# Mutating a minibinder against BamE

A proline set among small alanines and charged side chains marks the helical face of the target, the outer membrane protein assembly factor BamE from Sphaerotilaceae. The starting design was a 67-residue minibinder with three helices. All structures and outcomes here were computed, and none was tested experimentally.

Target: MKRLLVAAVVLQLLAGCQAIRDSIAPPGEMGSNGRVNKCNDWSTNPQACGEARYNAPRVAKINLGQSLAEVRQIMGRDPEQRSLREEGGQAIEEWQYLTDYKQSITSVISFKNGKVSSLQAVRK

Starting binder: QEEVEDFDEALAAYAEEMGQRSLEEIKREGRKYADKLIDMGLDYSEEDYRLLQVMMDAYQEKLRAQQ

The two are predicted to dock like this:
């Protein structure tokens, strides 16, 4: 009960800050226009910062069992790194997306036979 | 200053609470929040980002526990 109440307070505080941010910043593509301006203030690599901010909420929508095409549509862009191999008669494919610039976290989406089999966050 | 400290404490409490929820519940809440942030483009706040990371961490931990 106390923890549910605290969680509600956190969400209310975040909603207030979000409303202000929504009113002053236009949408745009990652790293291709003025969208990385906030990253210019927060990092020494604004493009990577912007890529991570683009990728992170999209990775949160990836589910086990989704196809390669579904994941590509959800992510909206190609992975930073992609590998493909065969293991025991199964096609194994890995897609890597940067999802946290400050902590250097890469999200690794693994596919077995064209379906998401695991999703892991790796700190580098 | 004081609100920053309260936010960190609230995040920790939220992380613990999310750990009590089922995998499906965590994913549903995370998807709703992710859609909201996607609509904001790249302009969501650092606090929004940290909250998303709490949800993703909870999902990963719950998924690992079900192996």
């Amino acid at each position: 009960m106390k923890r549910l109440l605290v969680a509600a307070v956190v969400l209310q505080l975040l909603a207030g800050c979000q409303a202000i941010r929504d009113s002053i910043a236009p949408p745009g593509e990652m790293g291709s226009n003025g969208r990385v301006n906030k990253c210019n203030d927060w990092s020494t690599n604004p493009q990577a910062c912007g890529e991570a901010r683009y990728n992170a909420p999209r990775v949160a929508k990836i589910n086990l069992g989704q196809s390669l095409a579904e994941v590509r549509q959800i992510m909206g862009r190609d992975p930073e790194q992609r590998s493909l191999r065969e293991e025991g008669g199964q096609a194994i494919e890995e897609w890597q997306y940067l999802t946290d610039y400050k902590q250097s976290i890469t999200s690794v989406i693994s596919f077995k036979n064209g379906k998401v089999s695991s999703l892991q966050a790796v700190r580098k | 200053q004081e609100e920053v400290e309260d936010f960190d404490e609230a995040l920790a409490a939220y992380a613990e609470e999310m750990g009590q929820r089922s995998l499906e519940e965590i994913k549903r809440e995370g998807r709703k929040y992710a859609d909201k942030l996607i609509d904001m483009g790249l302009d969501y706040s650092e606090e929004d980002y940290r909250l998303l990371q709490v949800m993703m961490d909870a999902y990963q931990e719950k998924l690992r526990a079900q192996q």

Each mutant was built on, and compared with, the best design so far. Mutated residues always belong to the binder.

## Ile38Leu and Tyr49Lys

Ile38 in helix 2 rested on target Pro57 and Arg58. Tyr49 in helix 3 touched target Ala56 and Asp100 and hydrogen-bonded to the backbone of Thr99 and Asp100. The predicted binding call was no change, and neither mutation was kept. Leu38 held the same contacts, while Lys49 formed a salt bridge with Asp100, perhaps offsetting the lost hydrogen bonds.

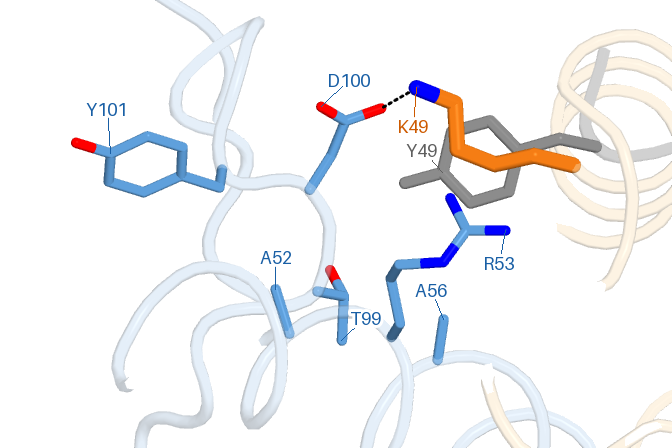
Tyr49Lys near target Ala56, Thr99 and Asp100, with the old side chain gray, the new one orange and target residues blue. Throughout, dashed lines are the polar contacts of just the one model drawn; the text counts only contacts that most of the models share.

## Glu46Leu

Glu46 in helix 3 formed a salt bridge with target Lys102. The mutant was predicted to engage BamE far less strongly than the best design so far. Leucine found no lasting contact and the binder shifted, suggesting that the charge pair helped position it.

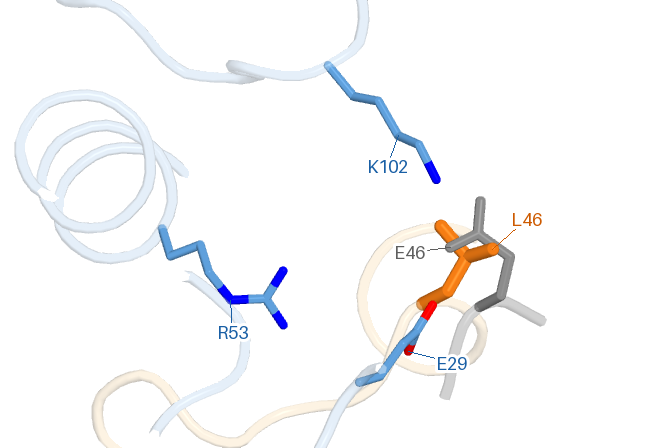
Glu46Leu near target Arg53 and Lys102.

## Phe7Leu and Ile38Lys

Phe7 in helix 1 only grazed target Val10, while Ile38 covered Pro57 and Arg58. Predicted affinity was badly compromised, and no reliable binding mode emerged. A lysine beside target Arg58 and Lys61 could be repelled, but Phe7Leu may also have contributed.

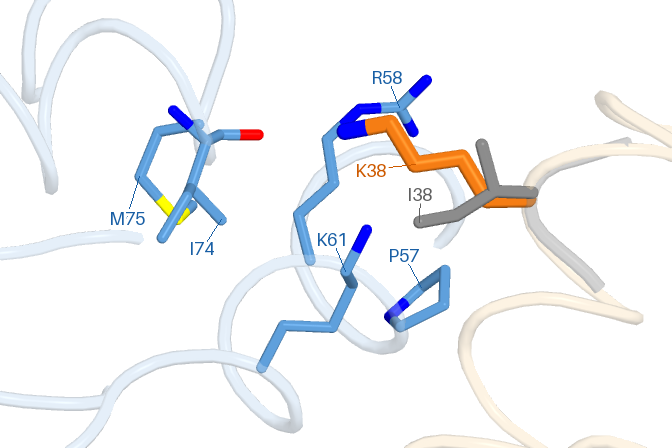
Ile38Lys, overlaid on the earlier pose, near target Pro57, Arg58 and Lys61.

## Leu52Met

Leu52 in helix 3 sat against target Ala56 and Pro57. With methionine, the modelled complex appeared less stable. Met52 reached the same residues, but the binder moved and its Met56 lost target Val59. A longer, more flexible chain may fit this spot less neatly.

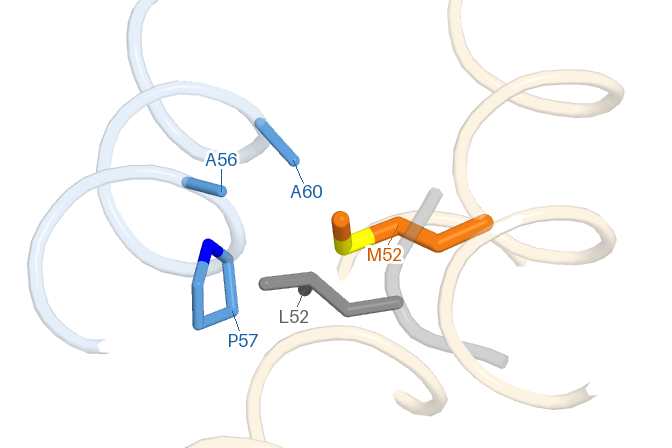
Leu52Met near target Ala56 and Pro57.

## Asp43Met

Asp43, in the loop between helices 2 and 3, made a salt bridge with target Arg35, leaned on Lys38 and hydrogen-bonded to it through the backbone. The prediction marked this mutant as probably a worse binder. Met43 merely brushed target Pro27 and Gly28, so the basic patch seems to have preferred an acid.

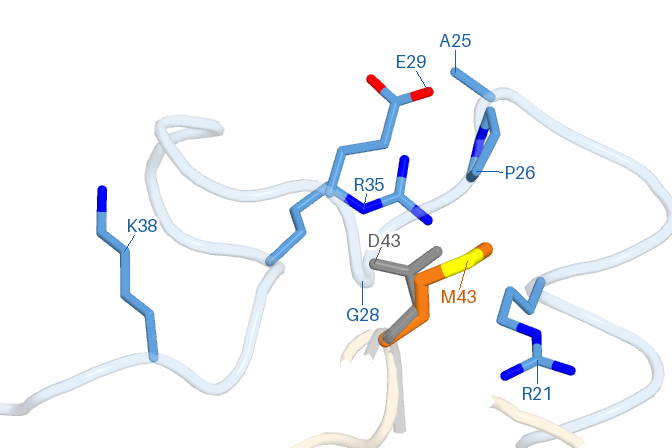
Asp43Met near target Gly28, Arg35 and Lys38.

## Arg31Ser and Gln60Phe

Arg31 in helix 2 hydrogen-bonded to target Asn63, and Gln60 in helix 3 to the backbone of target Leu119. Here the pair raised predicted binding, and both were carried forward. Ser31 hydrogen-bonded to target Lys61, while Phe60 lay across the strand residues Leu119, Gln120 and Ala121. The binder settled differently, with its Lys27 now reaching Asn63. Covering the strand with a flat, hydrophobic ring plausibly helped, although neither mutation was tested alone.

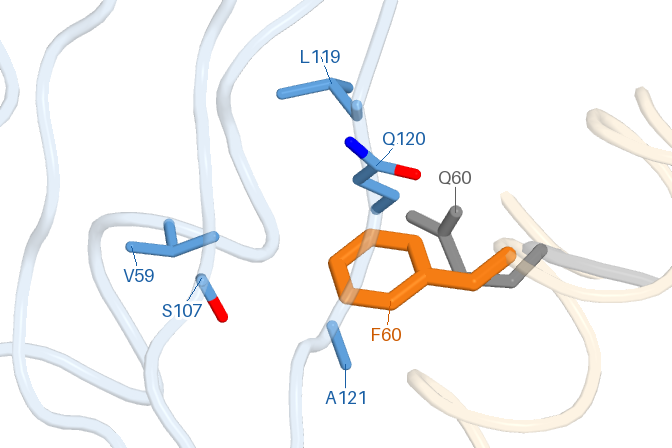
Gln60Phe near target Leu119, Gln120 and Ala121.

## Glu9Arg

Glu9 in helix 1 had no persistent contact with BamE. The computed call was no change, and the mutation was dropped. Arg9 also stayed clear of the target, probably explaining why the charge reversal mattered little.

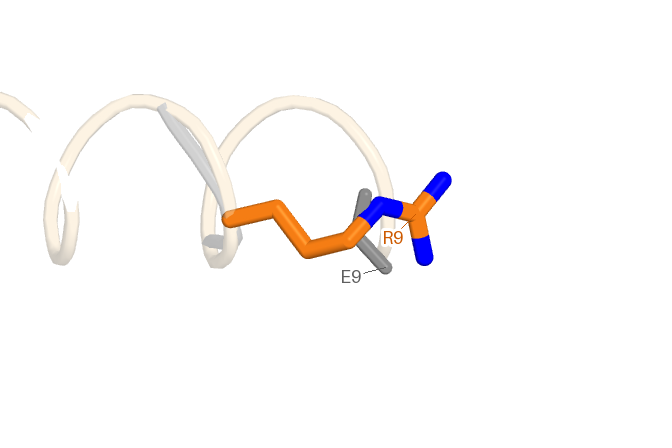
Glu9Arg, with the old binder overlaid on the new pose and no target residue close enough to draw.

## Leu52Arg

Leu52 still rested on target Ala56 and Pro57. The arginine variant was predicted to bind far more weakly. Arg52 touched both residues, but the binder shifted, its Asp35 lost packing against target Lys61, and its Gln53 lost a hydrogen bond to Thr99. As with methionine, extra length probably hurt, now compounded by a charge on a nonpolar patch.

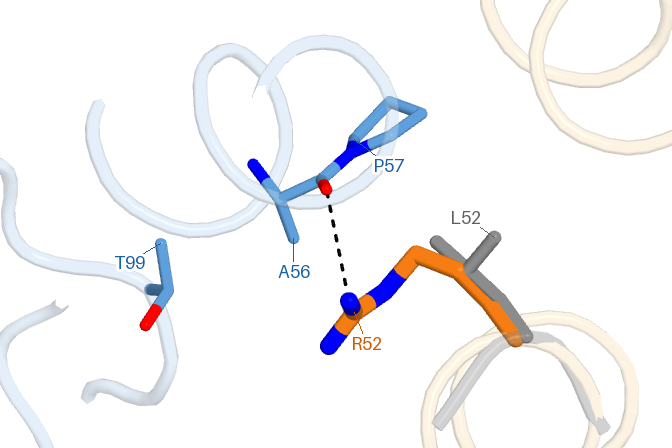
Leu52Arg near target Ala56 and Pro57, with the old binder overlaid on the new pose.

## Tyr44Arg and Tyr59Leu

The loop residue Tyr44 lay against target Arg53 and shared hydrogen bonds with it, while Tyr59 in helix 3 skimmed target Leu119. Expected affinity fell sharply. Neither replacement held a contact, and helix 2 lost interactions too. Placing arginine beside Arg53 is the likelier culprit, though the pair cannot be separated.

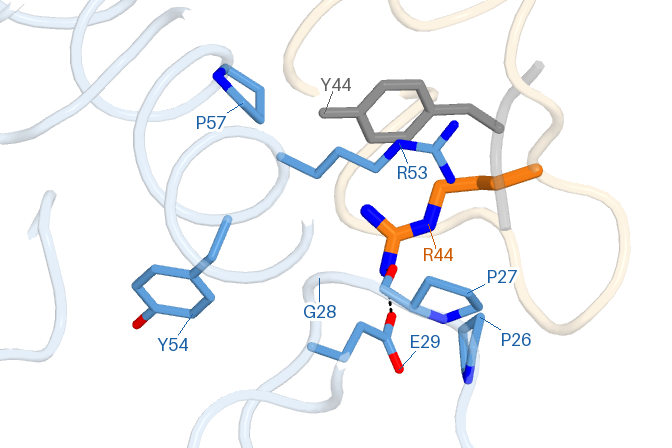
Tyr44Arg near target Arg53, Tyr54 and Pro57.

## Ala34Arg

Ala34 in helix 2 nestled against target Pro57 and Lys61. Carrying arginine, the modelled complex appeared far less stable, with no trustworthy placement of the binder. There was probably too little room, and the nearby lysine would disfavor another positive charge.

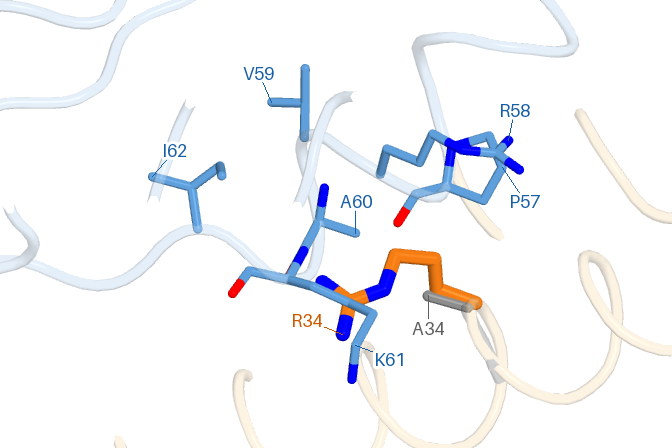
Ala34Arg, overlaid on the earlier pose, near target Pro57 and Lys61.

## Leu37Pro and Leu42Tyr

Leu37 in helix 2 touched target Pro57, and the loop residue Leu42 contacted target Pro27, Asn37, Arg53 and Tyr54. This mutant was predicted to be a much worse binder and had no dependable docking. Proline could have broken the helix, tyrosine could have crowded the loop, or both.

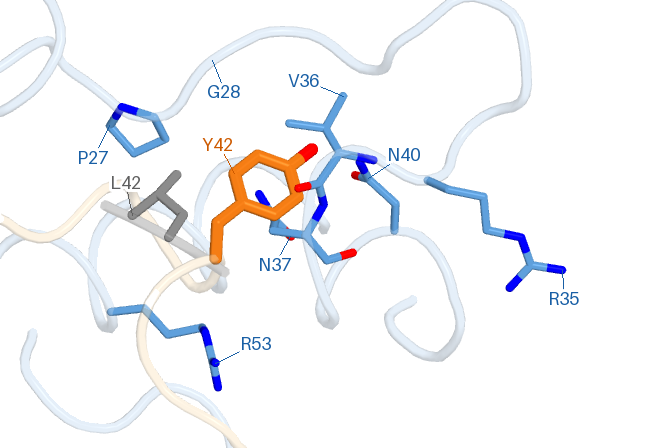
Leu42Tyr, overlaid on the earlier pose, near target Pro27, Asn37 and Arg53.

## Phe60Trp

Phe60 covered target Leu119, Gln120 and Ala121. Here tryptophan lowered predicted binding. Its ring moved to Ser118 and Leu119, and binder Glu46 lost a salt bridge with target Arg53. The larger ring apparently could not sit where phenylalanine had.

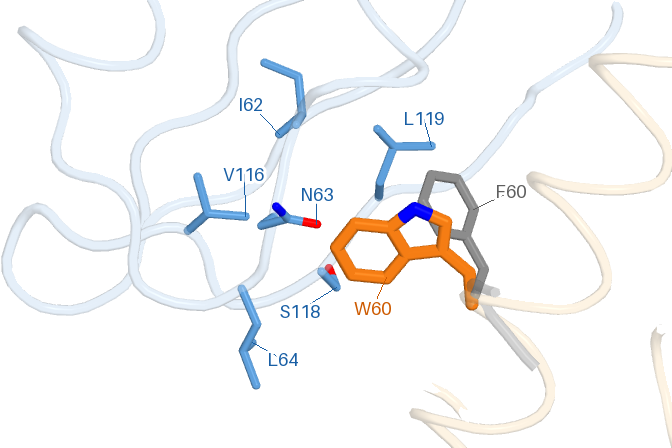
Phe60Trp near target Ser118 and Leu119, with the old binder overlaid on the new pose.

## Gln53Leu

Gln53 in helix 3 hydrogen-bonded to the backbone of target Thr99. The predicted call was a gain, and this became the best design so far. Leu53 leaned on target Asp100. As the binder adjusted, its Met56 reached Thr99, its Phe60 reached Ser107, and its Tyr49 hydrogen-bonded to the backbone of Tyr101. Closer packing along helix 3 seems to have outweighed the lost bond.

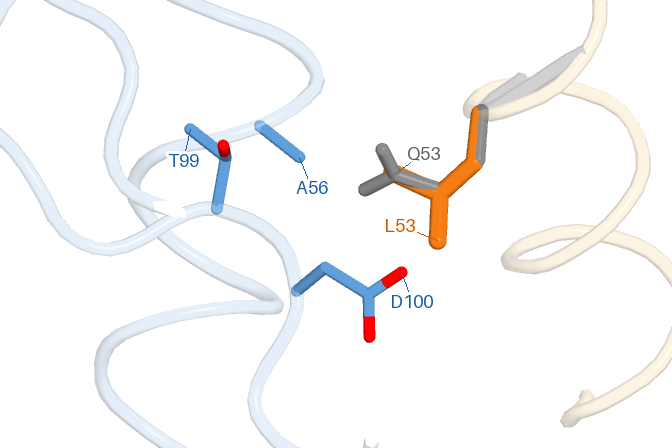
Gln53Leu near target Thr99 and Asp100, with the old binder overlaid on the new pose.

## Phe7Gln and Gly41Ala

Neither Phe7 in helix 1 nor Gly41 in the loop had a lasting target contact. The mutant was predicted to engage BamE far less strongly and could not be placed reliably. Contacts do not explain this, though the binder's own fold may have needed the aromatic ring or glycine's backbone freedom.

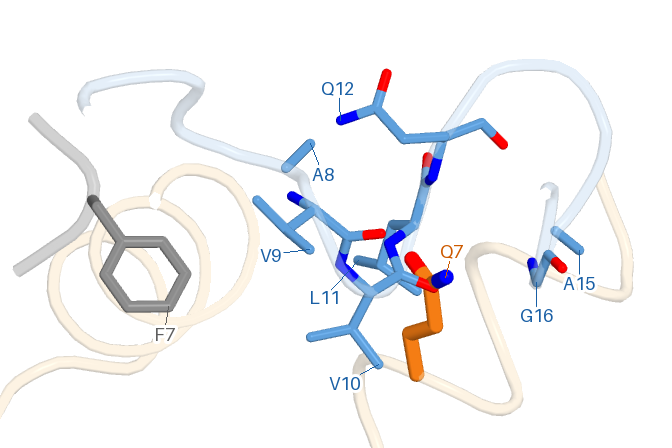
Phe7Gln, overlaid on the earlier pose, near target Val10 and Leu11.

## Ile38Ala and Leu53Val

Ile38 lay on target Pro57 and Arg58, and Leu53 on target Asp100. Computed affinity was severely compromised. Ala38 only brushed Pro57 and Lys61, and Val53 hardly reached Thr99 and Asp100. Both shorter side chains probably left gaps, though their shares of the loss are unknown.

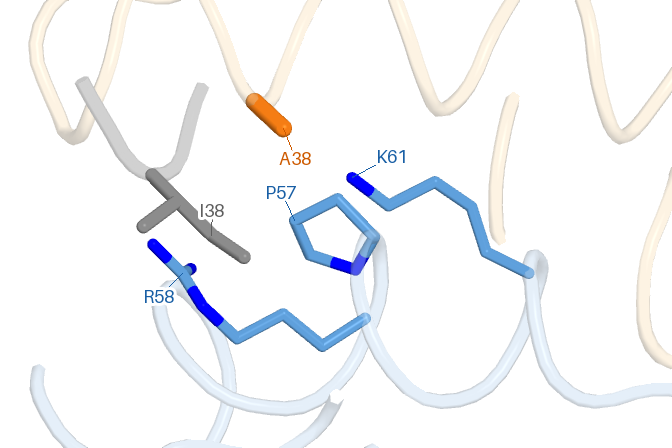
Ile38Ala near target Pro57, Arg58 and Lys61.

## Gly30Ala

Gly30 in helix 2 made glancing contact with target Ala60. With alanine, the modelled complex appeared about as stable, and the mutation was not kept. Ala30 touched Ala60 just as lightly, so the methyl group seemingly added little.

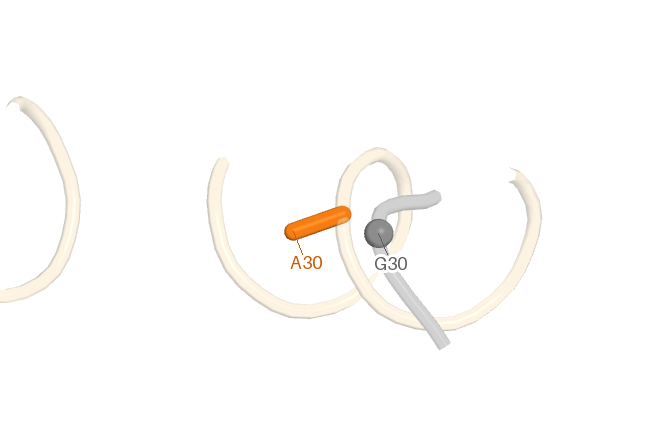
Gly30Ala, with no target residue close enough to draw.

## The resulting design

The best design overall carried Arg31Ser, Gln53Leu and Gln60Phe. It was predicted to bind far better than the start, with a confidently modelled interface.

Final binder: QEEVEDFDEALAAYAEEMGQRSLEEIKREGSKYADKLIDMGLDYSEEDYRLLLVMMDAYFEKLRAQQ

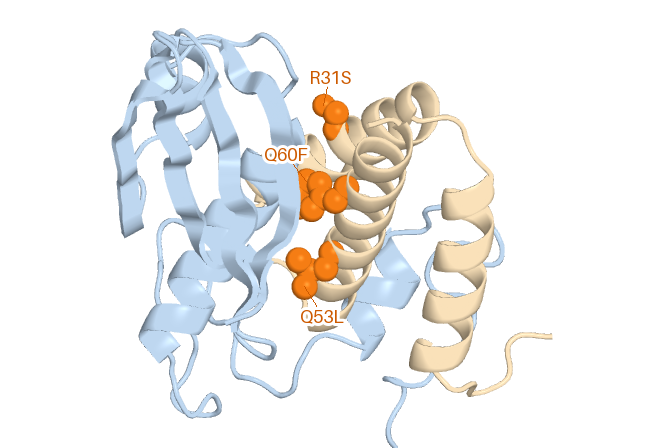
The final complex, with the target pale blue, the binder pale orange and the changed side chains as orange spheres.

## What BamE wants from a binder

The predictions favored close nonpolar packing around target Ala56 and Pro57, with a small residue at binder position 34, isoleucine or perhaps leucine at 38, and leucine at 52. Along helix 3, they preferred leucine to glutamine at 53, against target Asp100, and phenylalanine to tryptophan at 60, over target Leu119 to Ala121.

Around that core, they favored an acid at binder position 46 facing target Arg53 and Lys102, and aspartate over methionine at 43. The final model also placed binder Tyr44 against target Arg53 and paired binder Ser31 and Asp35 with target Lys61, although their separate contributions were not established.

The predictions argued against long or positively charged side chains at binder positions 34 and 52. With less certainty, because those mutations came in pairs, they also disfavored positive charge at 38 or 44, shortening 38 and 53, proline in helix 2, and replacing Phe7 or Gly41.